Mutating a minibinder against endoribonuclease YbeY

The starting design is a 73-residue minibinder that rests its first two helices against endoribonuclease YbeY from Lachnospiraceae (the target sequence may be one domain of the protein). All structures and binding outcomes here are computed predictions, with nothing measured in an assay.

Target: MIFCVENEVDAKFDFDIEEIARSVCEEVLRSENFPEEAQINMLITDDEGIHEMNREFRDIDRETDVLSFPNIEYETPGDFSVLNGPDRCNMVDPDNGSIYLGDIVINEKRVRSQALEYGHSEKREFAFLTAHSMFHLCGYDHMEEDEAKVMEQKQNDVLERLGITRDGN

Starting binder: MKKLTIKQYLELILLIMSLLGVSYKEAREVHKNLDPKELEEILEEAAKEKYGDDEEKYAHMMSMIFQAFGYDQ

A model of the two together, with the target as the first chain:
Amino acid sequence: MIFCVENEVDAKFDFDIEEIARSVCEEVLRSENFPEEAQINMLITDDEGIHEMNREFRDIDRETDVLSFPNIEYETPGDFSVLNGPDRCNMVDPDNGSIYLGDIVINEKRVRSQALEYGHSEKREFAFLTAHSMFHLCGYDHMEEDEAKVMEQKQNDVLERLGITRDGN
Amino acid sequence: MKKLTIKQYLELILLIMSLLGVSYKEAREVHKNLDPKELEEILEEAAKEKYGDDEEKYAHMMSMIFQAFGYDQ
Repeated sequence: MIFCVENEVDAKFDFDIEEIARSVCEEVLRSENFPEEAQINMLITDDEGIHEMNREFRDIDRETDVLSFPNIEYETPGDFSVLNGPDRCNMVDPDNGSIYLGDIVINEKRVRSQALEYGHSEKREFAFLTAHSMFHLCGYDHMEEDEAKVMEQKQNDVLERLGITRDGN
Repeated sequence: MKKLTIKQYLELILLIMSLLGVSYKEAREVHKNLDPKELEEILEEAAKEKYGDDEEKYAHMMSMIFQAFGYDQ
């Protein structure tokens, strides 16, 4: 996996942002059986930065906590047969041969406020938003109740396998 | 031409989406396939066409275009 993170606001947490994000992204790719080397970019920003990005566009899923920009259109969530289809050349990064899945934008202020609201660690909340975005980059959605349940279960399973628990102790 | 940061890249893609009325995927293809100078000119023309009667919005969009492509000052 090729993973790049830019922390434009120098957000400080009691965990290593890149280490946690990389671990979550790798576990999503493994659990979905992604067949090739993936590339993902992540931007860490705040309320002002994400509002500026949203000014011209609607939030995909959640207001102002995360933005996900999928590069790949799937016929079925988690079905990577599209990688061998006619649009492959637009998915491959020519510099390294990896499949560009897309970009993730995290609002660090919402990580903190939602961790406090939900009663768990900032690490757990950051990992959850990262996993949530990764499943969107793999073609999952939550427009319908059944889809939302499937996606939420997959997110929770990833965090459980990494030992990043909801209880946070 | 220096390499774009993740922030700069995303802002450029969002700018292309906004001004040309295209999807994220289409905006990435536009960015990938057009010469930077041609792309800048297309975006300036689109900003004038779309926001030319809204002085504040037009000035804002022109400022974003100049930031994305560099100003020679």

On binder helix 1, I6 lies against target strand residues C4, V5, E6, N41 and M42. Both I6 and K7 make backbone hydrogen bonds to target E6, and K7 forms a salt bridge with target E8. Further along, L10 meets target L43 and D103, E11 sits near target E52, and L14 touches target M53, F57 and F69. On binder helix 2, Y24 hydrogen-bonds to target D103, while K25, R28, E29 and K32 reach target N71, D87, N90 and C89, respectively. Each round mutates the best design so far, which I call the parent.

Round 1 places L10M in the parent and leaves predicted binding about where it was. The methionine keeps target L43 and D103 and also reaches N41. Elsewhere, binder K25 gains a contact while I6, K7 and Y24 lose some packing, so the changes may simply cancel. L10 stays.

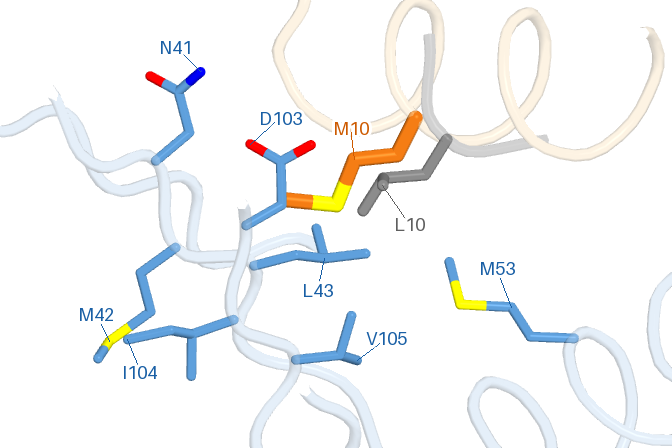
L10M near target N41, L43 and D103, with the old side chain gray, the new one orange and target residues blue. In every panel, a dashed line is a polar contact in that particular model; the discussion ignores those that don't recur across predictions.

Round 2 evaluates M64I, and this binder is predicted to bind more strongly than the parent. M64, on helix 4, has no steady contact with the target, whereas isoleucine settles against target F57, and binder M61 joins it there. A stiffer, branched side chain probably offers the aromatic ring a better-defined surface. M64I is carried forward.

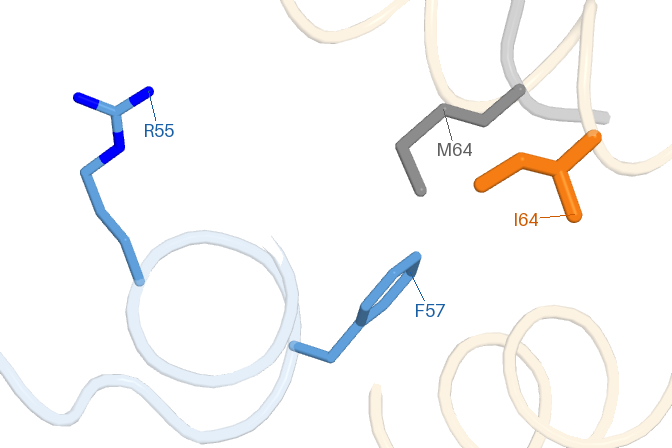
M64I with target R55 and F57.

In round 3, according to the model, I6D decreases binding. Aspartate keeps the backbone hydrogen bond to target E6 but gives up target C4, V5, N41 and M42, and it brings a negative charge close to that glutamate. Lost packing and charge repulsion are both likely costs. The parent keeps I6.

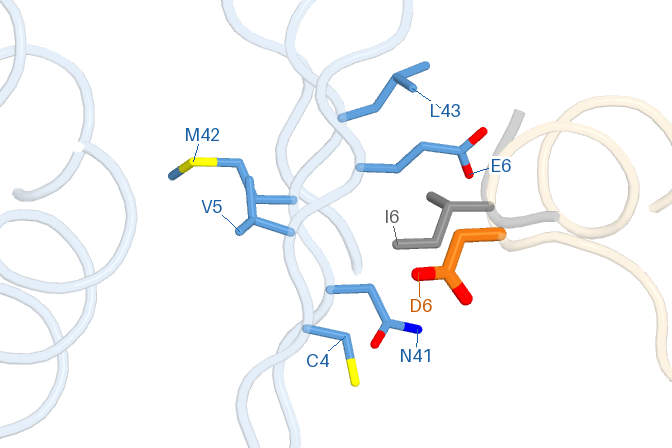
I6D beside target C4, V5, E6 and N41.

Given L10F in round 4, the variant is expected to fall short of the parent. In this parent, L10 touches target L43, M53, F69 and D103. Phenylalanine trades L43 for target V105, while binder K7 loses target L43 and M53 and binder L15 loses target F57. The ring seems to fit only at its neighbors' expense, and it is dropped.

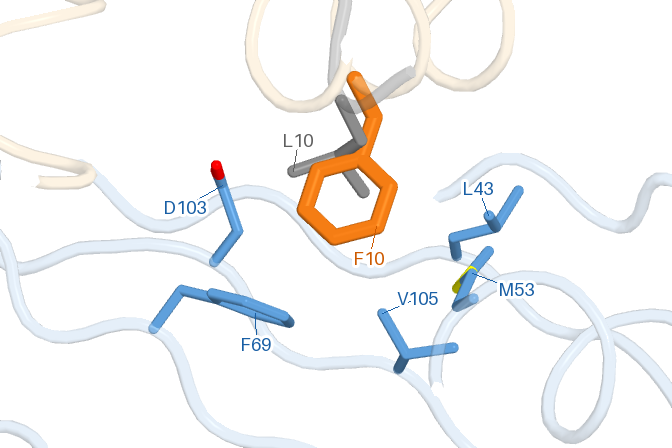
L10F among target L43, M53, F69, D103 and V105.

Round 5 introduces L15M + K57R, which shifts predicted binding favorably. Binder position 15 touches target F57 with either side chain. On helix 4, K57 only grazes target E56, while the longer arginine rests against it. That is a plausible source of the gain, but the mutations arrive together, so neither can take the credit. Both enter the parent.

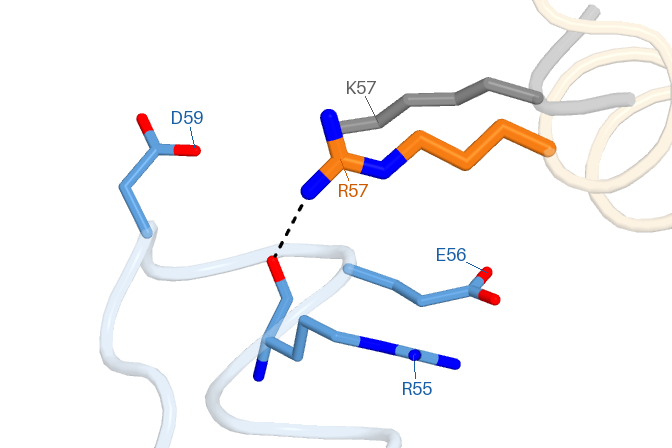
K57R with target R55, E56 and D59.

Round 6 tests L14W, and the modelled binding is far weaker than the parent's. L14 sits among target M53, F57 and F69, a hydrophobic patch well suited to leucine. The variant cannot be placed reliably on the target, so there are no new contacts to interpret, though tryptophan is presumably too large for the space. L14 stays.

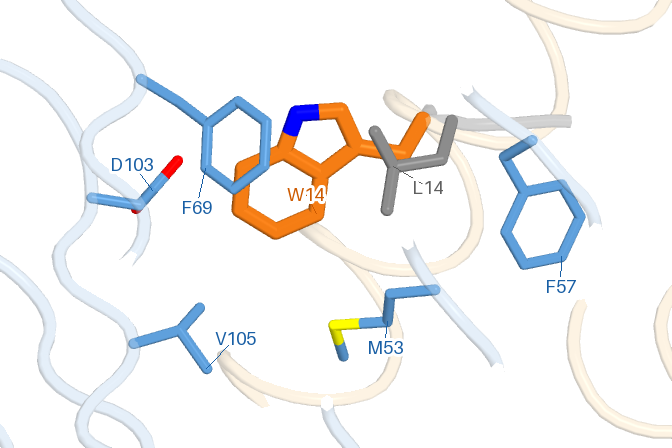
L14W, laid onto the parent's pose, with target M53, F57 and F69.

In round 7, the model has R57Q decreasing binding. Where arginine lies against target E56, glutamine only brushes target R55 and E56. This suggests that length, positive charge or both are useful beside that acidic residue. The parent keeps R57.

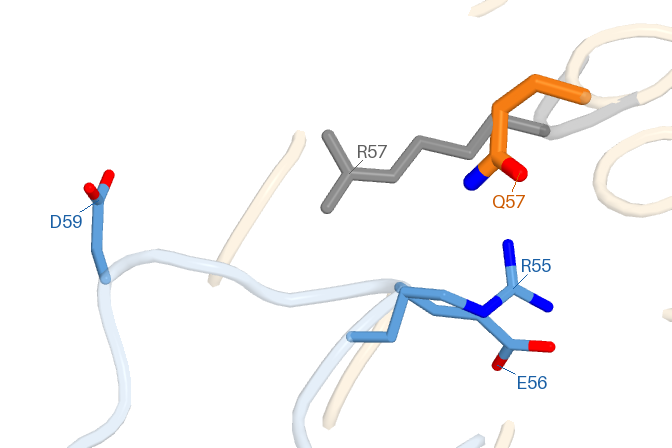
R57Q with target R55, E56 and D59.

With I6L + N33F in round 8, the variant is expected to bind less well than the parent. Leucine retains the backbone hydrogen bond and picks up target L43, but loses target C4 and V5. Binder position 33 hardly reaches target N90 either way, and binder K25 loses target E73. Isoleucine's shape may suit the strand better, although the pair leaves the cause unsettled. Neither mutation is kept.

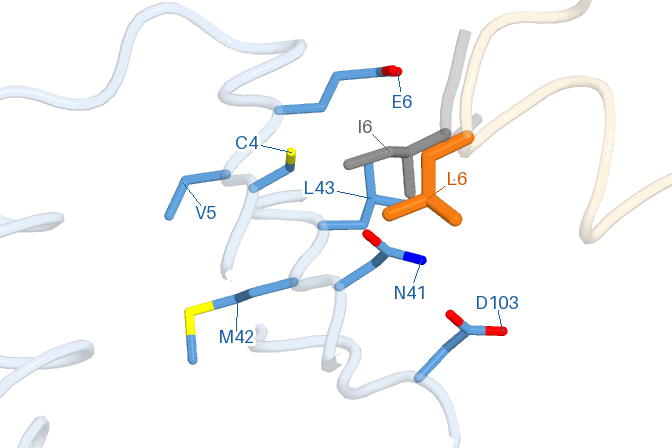
I6L beside target C4, V5, E6, N41 and L43.

Round 9 puts I6K into the parent and shifts predicted binding sharply for the worse. Lysine keeps the backbone hydrogen bond to target E6 and adds a hydrogen bond to target N41, yet it loses target C4, V5 and M42. With both charges now faring poorly here, the likely requirement is nonpolar packing against the strand. I6 stays.

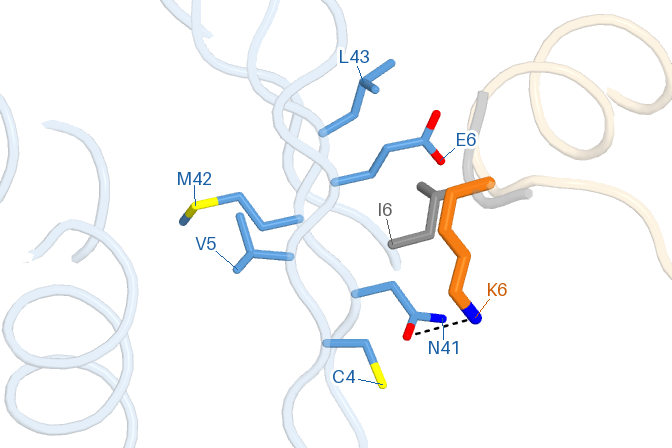
I6K beside target C4, V5, E6, N41 and M42.

Round 10 evaluates E11Y, which is predicted to bind more strongly than the parent. The old glutamate sits close to target E52, acid against acid. Tyrosine hydrogen-bonds to E52 instead and lays its ring against target E52, M53 and F57. Relieving the repulsion while covering hydrophobic surface apparently outweighs some packing lost by binder K7 and L10. E11Y is carried forward.

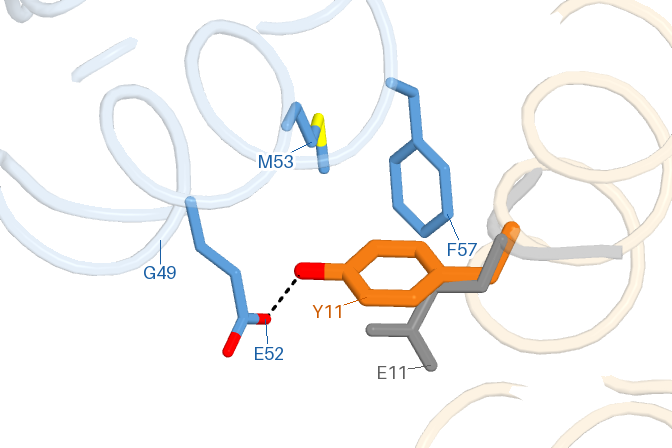
E11Y with target G49, E52, M53 and F57.

In round 11, according to the model, K7I + L14M greatly decreases binding. Isoleucine keeps the backbone hydrogen bond to target E6 but cannot form the salt bridge with target E8. M14 retains leucine's partners and adds target R58, while binder M15 and S18 both come away from target F57. The missing charge pair, the disturbed packing or both could be responsible. The parent is unchanged.

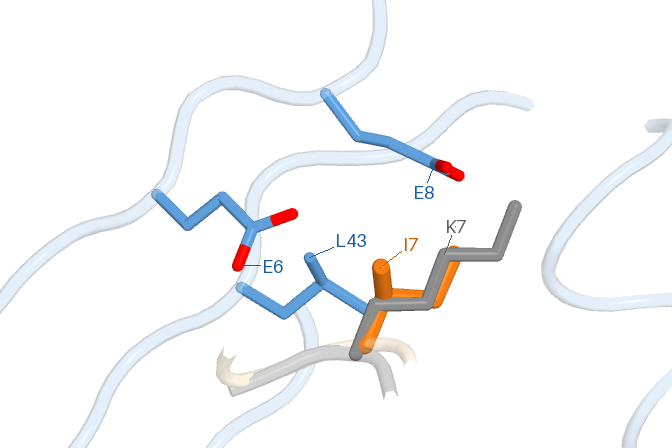
K7I with target E6, E8 and L43.

Given L10F again in round 12, now alongside Y11, the variant is expected to fall far short of the parent. Here L10 touches target M53 and F69, and phenylalanine adds target D103 and V105. Binder K7 again loses target L43, and K25 loses target E73. As before, the bulkier residue may be unsettling the surrounding interface, whatever it gains for itself. L10 stays.

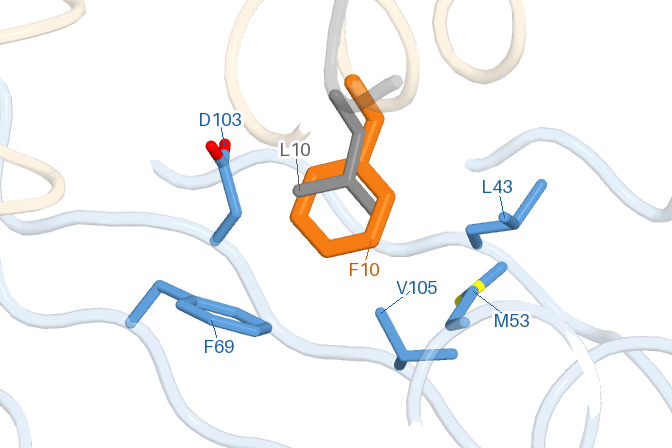
L10F with target L43, M53, F69, D103 and V105.

Round 13 places Y9E in the parent and shifts predicted binding favorably. Y9 only skims target Y100 and D103, and glutamate makes no lasting contact at all. Around it, binder L10 regains target D103, Y24 regains target P70, and R28 moves its hydrogen bond from target N71 to Y100. Removing the ring may let these residues settle, so the benefit looks indirect. Y9E is carried forward.

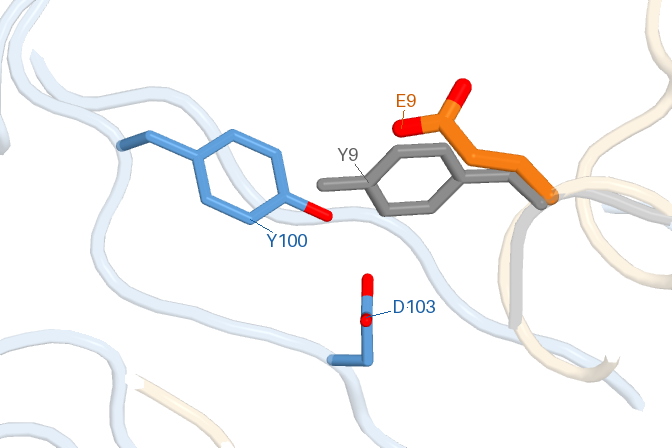
Y9E with target Y100 and D103.

Round 14 tests E29M, and this binder is predicted to bind about as strongly as the parent. Methionine keeps the contact with target N90 and removes a like charge near target D87, while binder K25 gains a salt bridge with target E73. These changes look helpful, and the contacts do not explain why no gain follows. E29 stays.

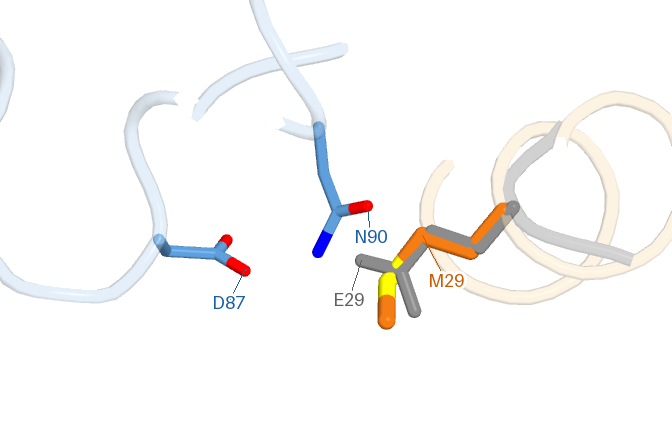
E29M with target D87 and N90.

In round 15, M15L + H60R leaves modelled binding essentially unaffected. Binder position 15 still touches target F57. H60 rests on target E52 and hydrogen-bonds to target E56, whereas R60 forms a salt bridge with E56, as binder R57 now does too. This may be an even exchange of polar contacts, or the mutations may offset each other. Neither is kept.

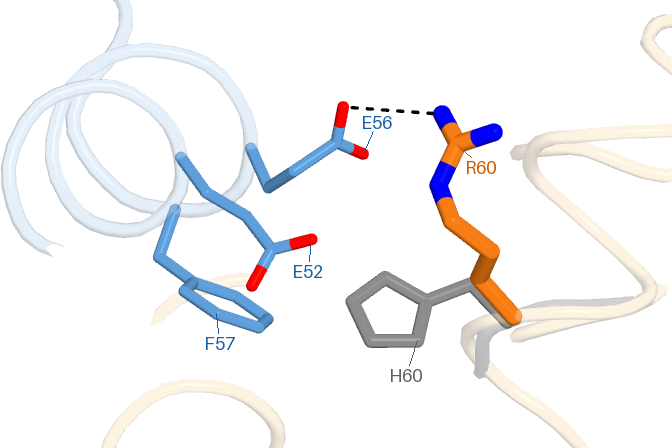
H60R with target E52, E56 and F57.

Given E26Q + M61K in round 16, the variant is expected to trail the parent in binding. Binder position 26 has no stable partner on the target before or after. K61 still touches target F57 and adds a salt bridge with target E56 and a hydrogen bond to its backbone. Binder R57 also pairs with E56, but H60 loses its hydrogen bond there. Lysine may be crowding that glutamate or suit the aromatic ring less well, though E26Q could also contribute. Both are dropped.

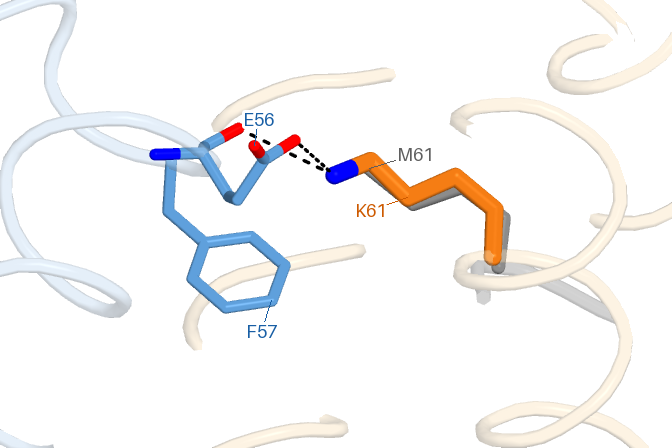
M61K with target E56 and F57.

The best design is therefore the one from round 13, carrying Y9E + E11Y + L15M + K57R + M64I. It is predicted to bind far better than the start, with a confidently modelled interface.

Final binder: MKKLTIKQELYLILMIMSLLGVSYKEAREVHKNLDPKELEEILEEAAKEKYGDDEERYAHMMSIIFQAFGYDQ

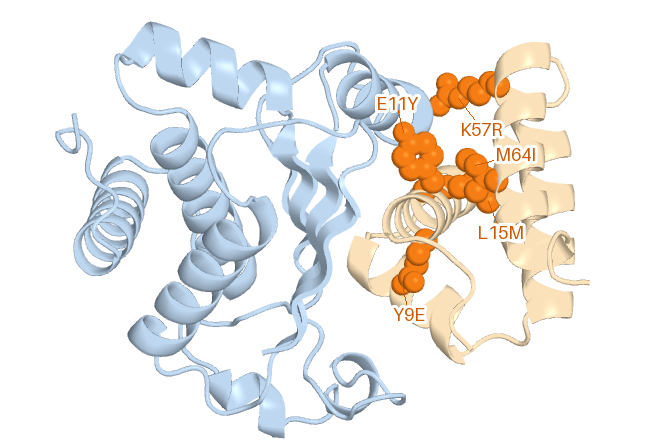
The final complex, with the target pale blue, the binder pale orange and the side chains that differ from the start as orange spheres.

For this target, the predictions favor covering the hydrophobic patch at target M53, F57 and F69. Binder L10, Y11, L14 and M15 do this from helix 1, with M61 and I64 meeting target F57 from helix 4. Moderate size seems best at positions 10 and 14: leucine suits both, methionine is tolerated at 10, and the aromatics tried there lower predicted binding. Position 11 favors tyrosine over glutamate, probably because it can both cover the patch and hydrogen-bond to target E52.

At the target strand around E6, the predictions favor isoleucine at binder position 6 over either charge. Keeping K7 opposite target E8 looks sensible, although it is never changed alone. Binder position 57 prefers arginine to glutamine beside target E56, and position 9 does better with a glutamate that stays clear than with a tyrosine that grazes the surface. Helix 2 adds largely polar contacts through Y24, K25, R28 and K32, none of which is mutated here. Avoid trusting extra salt bridges on their own, since the variants that add them at target E56 or E73 bring no predicted gain, and avoid bulk that wins contacts for one residue while its neighbors lose theirs.